Mutating a Nanobody Against RecX

The target is the regulatory protein RecX from Duncaniella, possibly a single domain of it.

Target sequence: MRKLEELNFVDDFRYARAYAHDKLEYSGWGRNKIIQGLWAKRLSRAAIEQSLSEIEDEQYFDIARRVIKAKIRQSKEGVSTFDSRMKILRFAMQRGFEARIASSLLKDIIREMDDTDTDDETWDEQ

Starting nanobody, numbered sequentially like the target: QVQLVESGGGVVQPGRSLRLSCAASGSFIVRFNMGWYRQAPGKQRELVASIIWANGSTNYADSVKGRFTISRDNSKNTMYLQMNSLKPEDTAVYYCYAEGYVLDSSGNIVNEDYWGQGTQVTVSS

In silico complex, binder last:
Amino acid sequence: MRKLEELNFVDDFRYARAYAHDKLEYSGWGRNKIIQGLWAKRLSRAAIEQSLSEIEDEQYFDIARRVIKAKIRQSKEGVSTFDSRMKILRFAMQRGFEARIASSLLKDIIREMDDTDTDDETWDEQ
Amino acid sequence: QVQLVESGGGVVQPGRSLRLSCAASGSFIVRFNMGWYRQAPGKQRELVASIIWANGSTNYADSVKGRFTISRDNSKNTMYLQMNSLKPEDTAVYYCYAEGYVLDSSGNIVNEDYWGQGTQVTVSS
């Protein structure tokens, strides 16, 4: 079965762009999860790559930070123990945020909660 | 599994040029950020140049601006570093670097970094 794909490949790039924007902005998905969705829909590598290149770093980090902060607020234990911090990190990674980014943002958020003193609880020490 | 293979290193006199190549093979679902790092004896590895694969946006270390040019060839899945006006302080092992998204053994998309083996560039009189 042959579809009229040549009439629709501009639509595939537009679809990938809209999908990536909507999932990031309104569903709070990270790039791992966005790529998984687009790849499962059989979009071309080029369309996926272009859609991701259009996400600005500042927007991406801001949304990741908001998702992490929201999970902390919903958590009874917050970030008080190593185990609670690992639960937050796993949540962010399940939402598709890269492990290094989620880890770095969580560390920054914990430091902000401690208001600039040196008495922070780092999960790396456990 | 992604593999990076560098070529083009060697020994040259100051003021001469070299072109490094990095061929990428393997199973990237998405290529994201690629580039070149270098490490001189007794120093830390430093970024030389990088490129965002999809849109071609580049970044250069201040020490190489105007002398080095990063480029890519999508048809060959290959990245290049054109190094002009080479100086003794450019002597280092040069590493190809790639960041992208691959399938892990469970079929999940994950972000991964890859490094080449390094190629020696020596600039001496």
């Amino acid at each position: 079965m042959r579809k009229l794909e040549e009439l629709n490949f501009v639509d595939d790039f537009r679809y990938a762009r809209a999908y990536a924007h909507d999932k990031l902005e309104y569903s709070g998905w990270g790039r791992n999860k966005i790529i998984q969705g687009l790849w499962a829909k059989r979009l071309s590598r080029a369309a996926i790559e272009q859609s991701l290149s259009e996400i600005e770093d500042e927007q991406y980090f801001d949304i990741a930070r908001r998702v992490i902060k929201a999970k902390i607020r919903q958590s009874k234990e917050g970030v008080s123990t190593f185990d609670s911090r690992m639960k937050i990190l796993r949540f962010a990674m399940q939402r598709g945020f890269e492990a290094r980014i989620a880890s770095s943002l969580l560390k920054d958020i914990i430091r902000e909660m401690d208001d600039t003193d040196t008495d922070d609880e780092t999960w790396d020490e456990q | 599994q992604v593999q990076l293979v560098e070529s083009g290193g060697g020994v040259v006199q100051p003021g001469r040029s070299l072109r490094l190549s990095c061929a990428a093979s393997g199973s990237f679902i998405v290529r994201f950020n690629m580039g070149w790092y270098r490490q001189a004896p007794g120093k830390q590895r430093e970024l030389v140049a990088s490129i965002i694969w999809a849109n071609g946006s580049t970044n250069y270390a201040d020490s190489v601006k105007g002398r080095f040019t990063i480029s890519r060839d999508n048809s060959k899945n290959t990245m290049y570093l054109q190094m002009n006006s080479l100086k003794p302080e450019d002597t280092a092992v040069y590493y190809c670097y790639a960041e992208g998204y691959v399938l892990d053994s469970s079929g999940n998309i994950v972000n991964e970094d890859y490094w080449g083996q390094g190629t020696q560039v020596t600039v001496s009189s």

All structures and binding effects described here come from computation, not measurement.

The first candidate carries R31P in CDR1. Binder R31 forms a salt bridge and a backbone hydrogen bond with target E49, while lying near the like-charged target R45. Computed binding goes down sharply from the starting design, our initial reference, and the nanobody can no longer be placed reliably. Proline has neither a charge nor a backbone NH, so it plausibly undermines both links to E49.

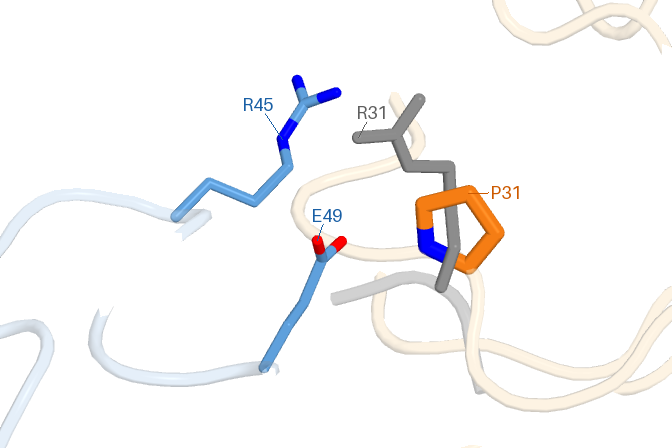
R31P overlaid on the reference pose near target R45 and E49, with the old side chain gray, the new one orange and target residues blue. Each close-up shows one of several predicted models, with close polar atoms joined by dashes; the text follows the consensus of the predictions, so the two can differ.

The next candidate combines F32L in CDR1 with V110L in CDR3. Binder F32 rests against target R31, and V110 grazes target N32. This is a much poorer predicted binder, with no dependable docking position. Leucine may be unable to replace an aromatic face beside arginine, although either mutation could be responsible.

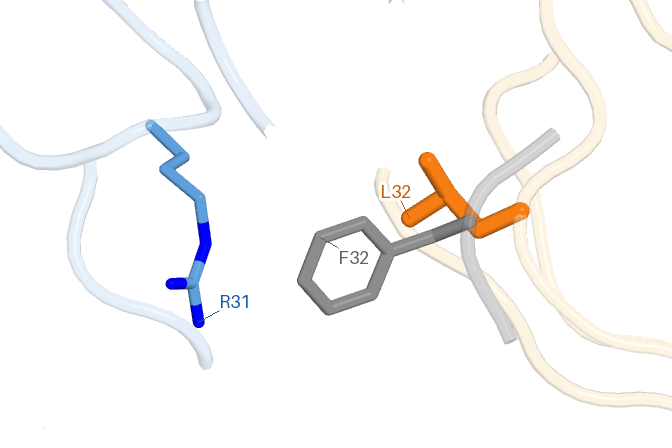
F32L beside target R31.

V30A is paired with W53K in CDR2. Binder V30 nestles among target I35, I48 and E49, whereas W53 only brushes E49. Predicted affinity decreases greatly, and the binding geometry becomes uncertain. Alanine probably underfills the hydrophobic patch, but the loss of tryptophan may also count.

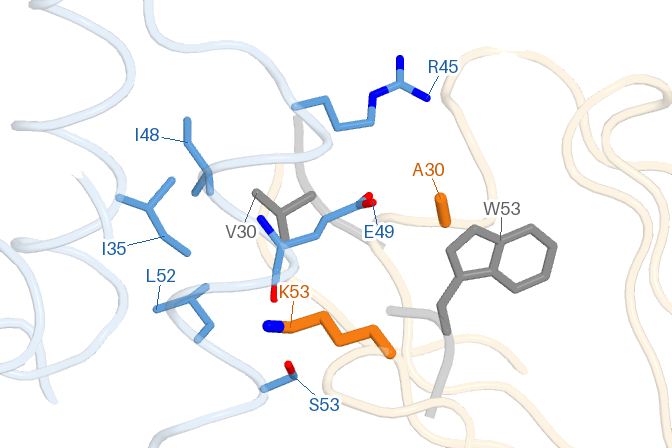
V30A and W53K overlaid on the reference pose, with target I35, R45, I48, E49, L52 and S53.

Now consider I29P with Y101N. Binder I29 leans on target W39. Y101, in CDR3, hydrogen-bonds to target R31 and E98 and also lies against N32 and I35. The predicted effect is strongly negative, leaving no trustworthy model of the complex. Asparagine lacks tyrosine's reach and broad surface, and proline may distort CDR1.

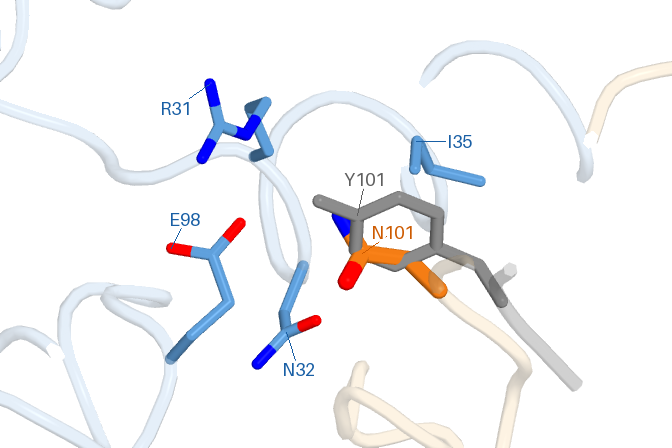
Y101N overlaid on the reference pose, among target R31, N32, I35 and E98.

R31N and G107S alter the binder's salt-bridge partner for target E49 and a CDR3 glycine whose backbone hydrogen-bonds to target Q36. Together they are expected to reduce affinity severely, and no convincing arrangement emerges. Asparagine cannot supply the charge, while serine may restrict a backbone shape that glycine permits.

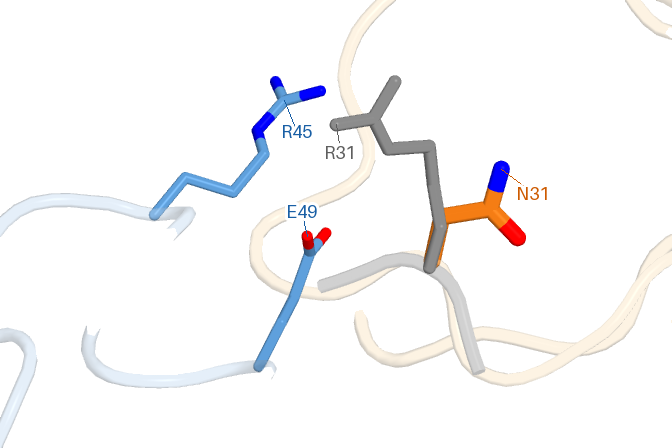
R31N near target R45 and E49.

Another candidate, V30G with R31K, changes the valine touching target I35, I48 and E49 and the arginine paired with E49. Computed binding goes down steeply, again without a well-defined complex. Lysine preserves the positive charge, so charge alone appears insufficient when the neighboring side chain is removed.

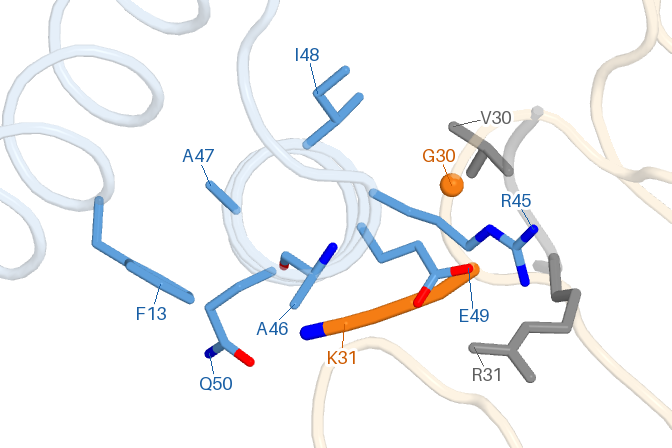
V30G and R31K overlaid on the reference pose, near target F13 and the stretch from R45 to Q50.

L103P and I109V both lie in CDR3. Binder L103 skims target W39, while I109 contacts target N32, I35 and Q36, with a backbone hydrogen bond to Q36. This candidate is a better predicted binder and becomes the reference. P103 now sits against W39, and V109 reaches W39 while keeping the isoleucine's contacts. Binder V30 also picks up target L52. Proline rings pair well with tryptophan, and the smaller side chains may let the loop settle closer, though their contributions cannot be separated.

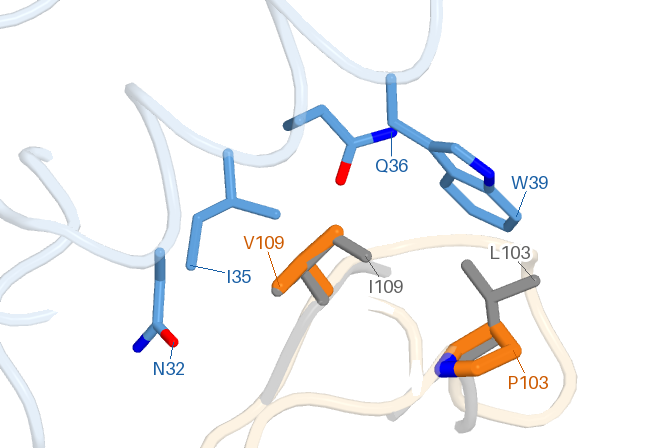
I109V and L103P with target N32, I35, Q36 and W39.

N33E changes a CDR1 residue that has no persistent contact with the target. Predicted affinity decreases substantially. The glutamate finds no partner either. Hydrogen bonds appear from the binder's I29 backbone to target R45 and from binder N108 to target Q36, but binder R31 loses its packing against target E49, and binder F32 leaves target R31. The new charge may disturb CDR1 indirectly.

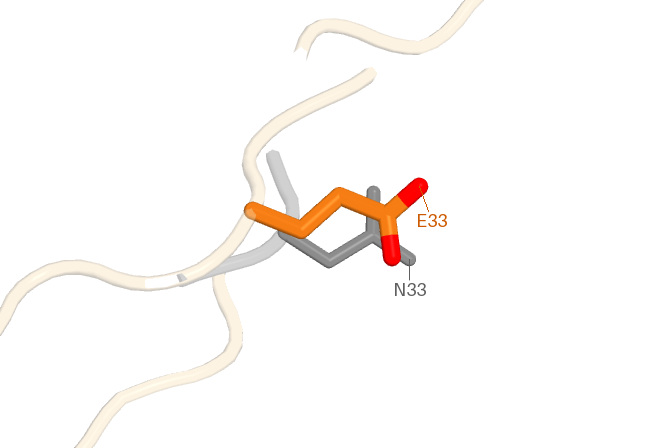
N33E, with no target residue close enough to show.

N33E is then combined with S57N in CDR2, where the serine likewise makes no lasting target contact. The predicted effect is again strongly negative. Neither new residue engages RecX. Binder I29 gains the same bond to target R45, and binder R31 again fits less closely against target E49. Since N33E alone suffices for a large predicted loss, it is the likely cause.

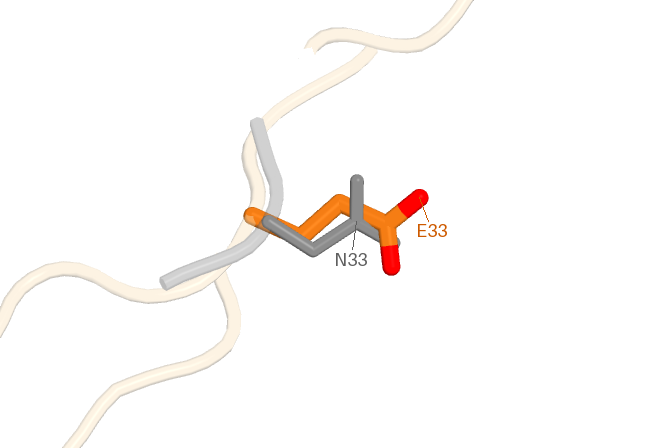
N33E in the double mutant, with no target residue near enough to draw.

V30F and F32L come next. Binder V30 currently touches target I35, I48, E49 and L52, and F32 lies against target R31. The result is a far poorer predicted binder. F30 reaches target R31 but gives up I48, and L32 adds target E98. Meanwhile, binder R31 and A54 lose their packing against target E49, and the former also loses its backbone hydrogen bond. The bulky ring at position 30 may wedge CDR1 away, although F32L could share the blame.

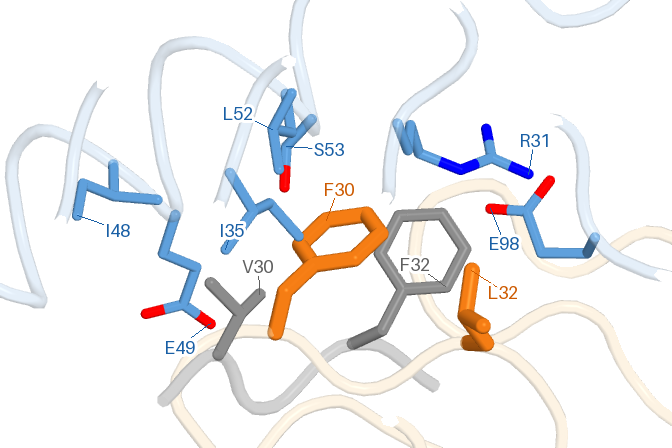
V30F and F32L amid target R31, I35, I48, E49, L52, S53 and E98.

R31L with V109F replaces the arginine paired with target E49 and the valine that meets target N32, I35, Q36 and W39. Computed binding goes down, though less drastically. L31 keeps the backbone hydrogen bond to E49 without the salt bridge, so that bridge is not indispensable for docking. F109 retains the valine's neighbors but loses the backbone bond to Q36. Binder F28 and N77 gain contacts, while I29 leaves target W39, V30 leaves target L52, and Y101 stops hydrogen-bonding to target R31. The lost polar links probably outweigh the gains.

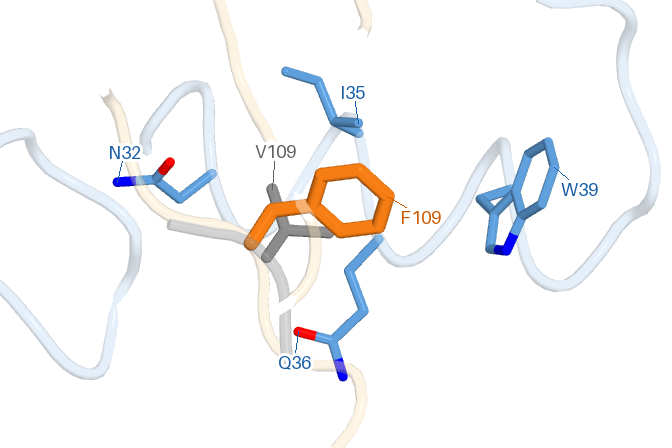
V109F against target N32, I35, Q36 and W39.

N111T affects a CDR3 residue that, in the reference, touches target E98 and forms a backbone hydrogen bond with target N32. It is expected to reduce affinity considerably. Threonine still touches E98 and hydrogen-bonds to N32, so local contacts explain little. Farther away, binder I29 gains a backbone bond to target R45, while binder V30 and R31 lose packing against target L52 and E49, respectively. The branched side chain may shift how the loops sit.

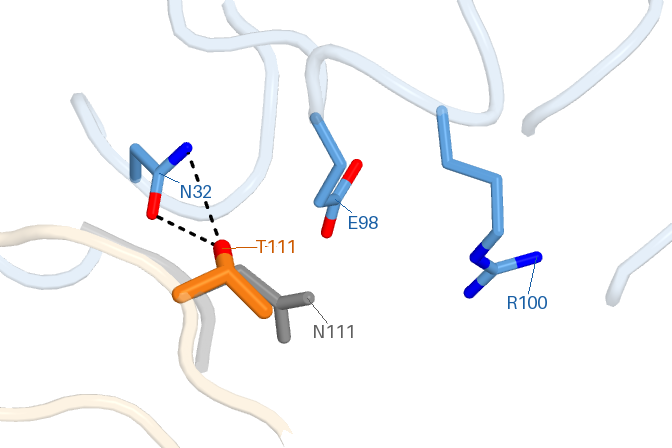
N111T near target N32, E98 and R100.

G100L adds a side chain at a CDR3 position with no stable target contact. Predicted affinity increases, and the mutation joins the reference. L100 also stays clear of RecX. Binder F28 now lies against target R45, I29 bonds to R45 through its backbone, and N55 meets target S53. In exchange, binder V30 loses target I35 and L52, and V109 loses its backbone bond to target Q36. These mixed changes offer no clear explanation, but leucine may stiffen or support the loop.

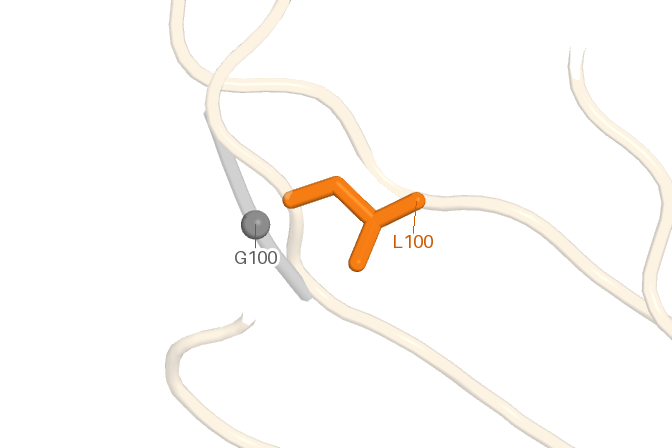
G100L, with no target residue within drawing range.

In F28L with V109Q, the phenylalanine being replaced contacts target R45 and hydrogen-bonds to it through the backbone, while the valine touches target N32, I35, Q36 and W39. Computed binding goes down by a wide margin, and the nanobody's placement becomes unreliable. Polar glutamine may suit the I35 and W39 surface poorly, and leucine removes an aromatic partner for R45.

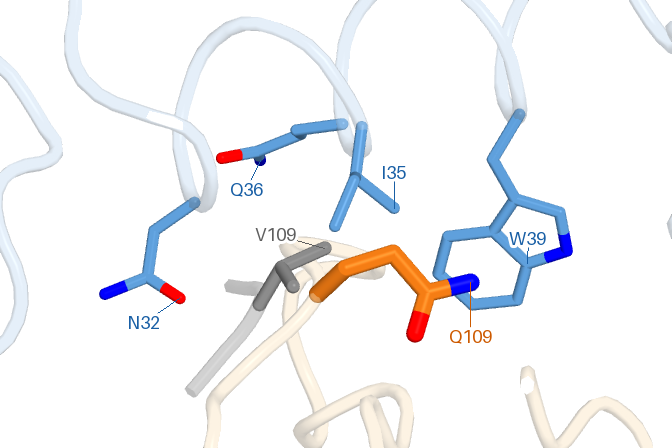
V109Q overlaid on the reference pose, beside target N32, I35, Q36 and W39.

A54G and S57N both fall in CDR2, where binder A54 touches target E49 and S57 has no regular target contact. The predicted effect is positive, and both mutations are kept. G54 only grazes target E49, Q50 and S53, and N57 remains unengaged, but binder I52 now meets target S53. Glycine may let the loop relax toward the helix, although neither mutation is tested alone.

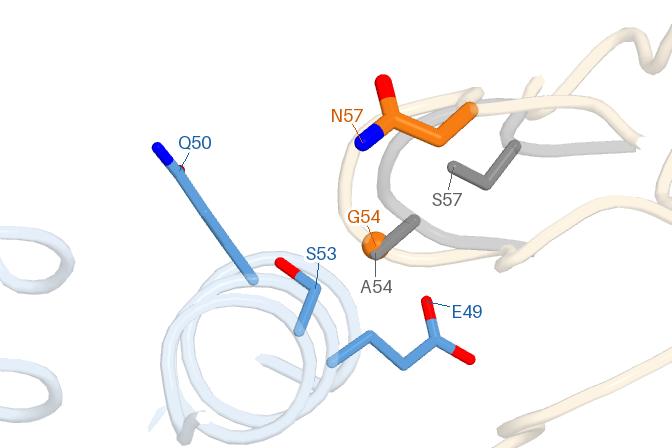
A54G and S57N near target E49, Q50 and S53.

This candidate is the best overall. Carrying A54G, S57N, G100L, L103P and I109V, it is a far better predicted binder than the starting design, and its interface is modelled with confidence.

Final sequence: QVQLVESGGGVVQPGRSLRLSCAASGSFIVRFNMGWYRQAPGKQRELVASIIWGNGNTNYADSVKGRFTISRDNSKNTMYLQMNSLKPEDTAVYYCYAELYVPDSSGNVVNEDYWGQGTQVTVSS

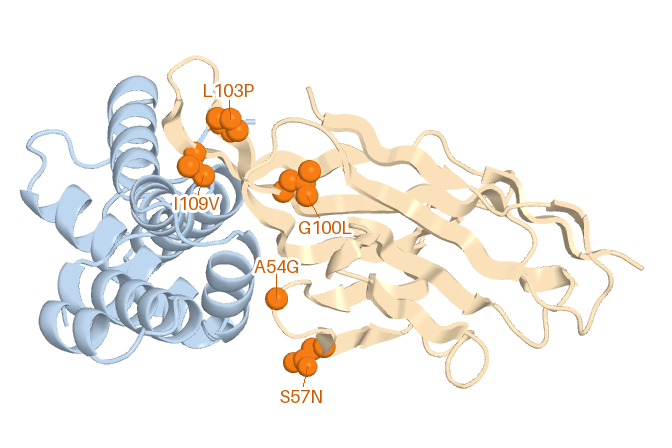
The final complex, with the target pale blue, the binder pale orange and side chains that differ from the start as orange spheres.

Against RecX, the predictions favor leaving the CDR1 core intact: aromatic F28 beside target R45, hydrophobic I29 on target W39, medium-sized V30 against target I35 and I48, R31 paired with target E49, and aromatic F32 beside target R31. In CDR3, they favor Y101 spanning target R31 and E98, compact nonpolar residues at 103 and 109 near target W39, and N111 beside target E98. Binder D113 also forms a salt bridge with target R100, though it was never varied. Away from direct contact, leucine at binder position 100 is favored, as is the combination of G54 and N57 in CDR2.

The clearest mutations to avoid are R31P, N33E and N111T, each strongly unfavorable in prediction on its own. Shrinking or enlarging binder V30, replacing the aromatic residues above, or putting a bulky or polar side chain at binder position 109 also looks risky, although that evidence comes only from paired mutations.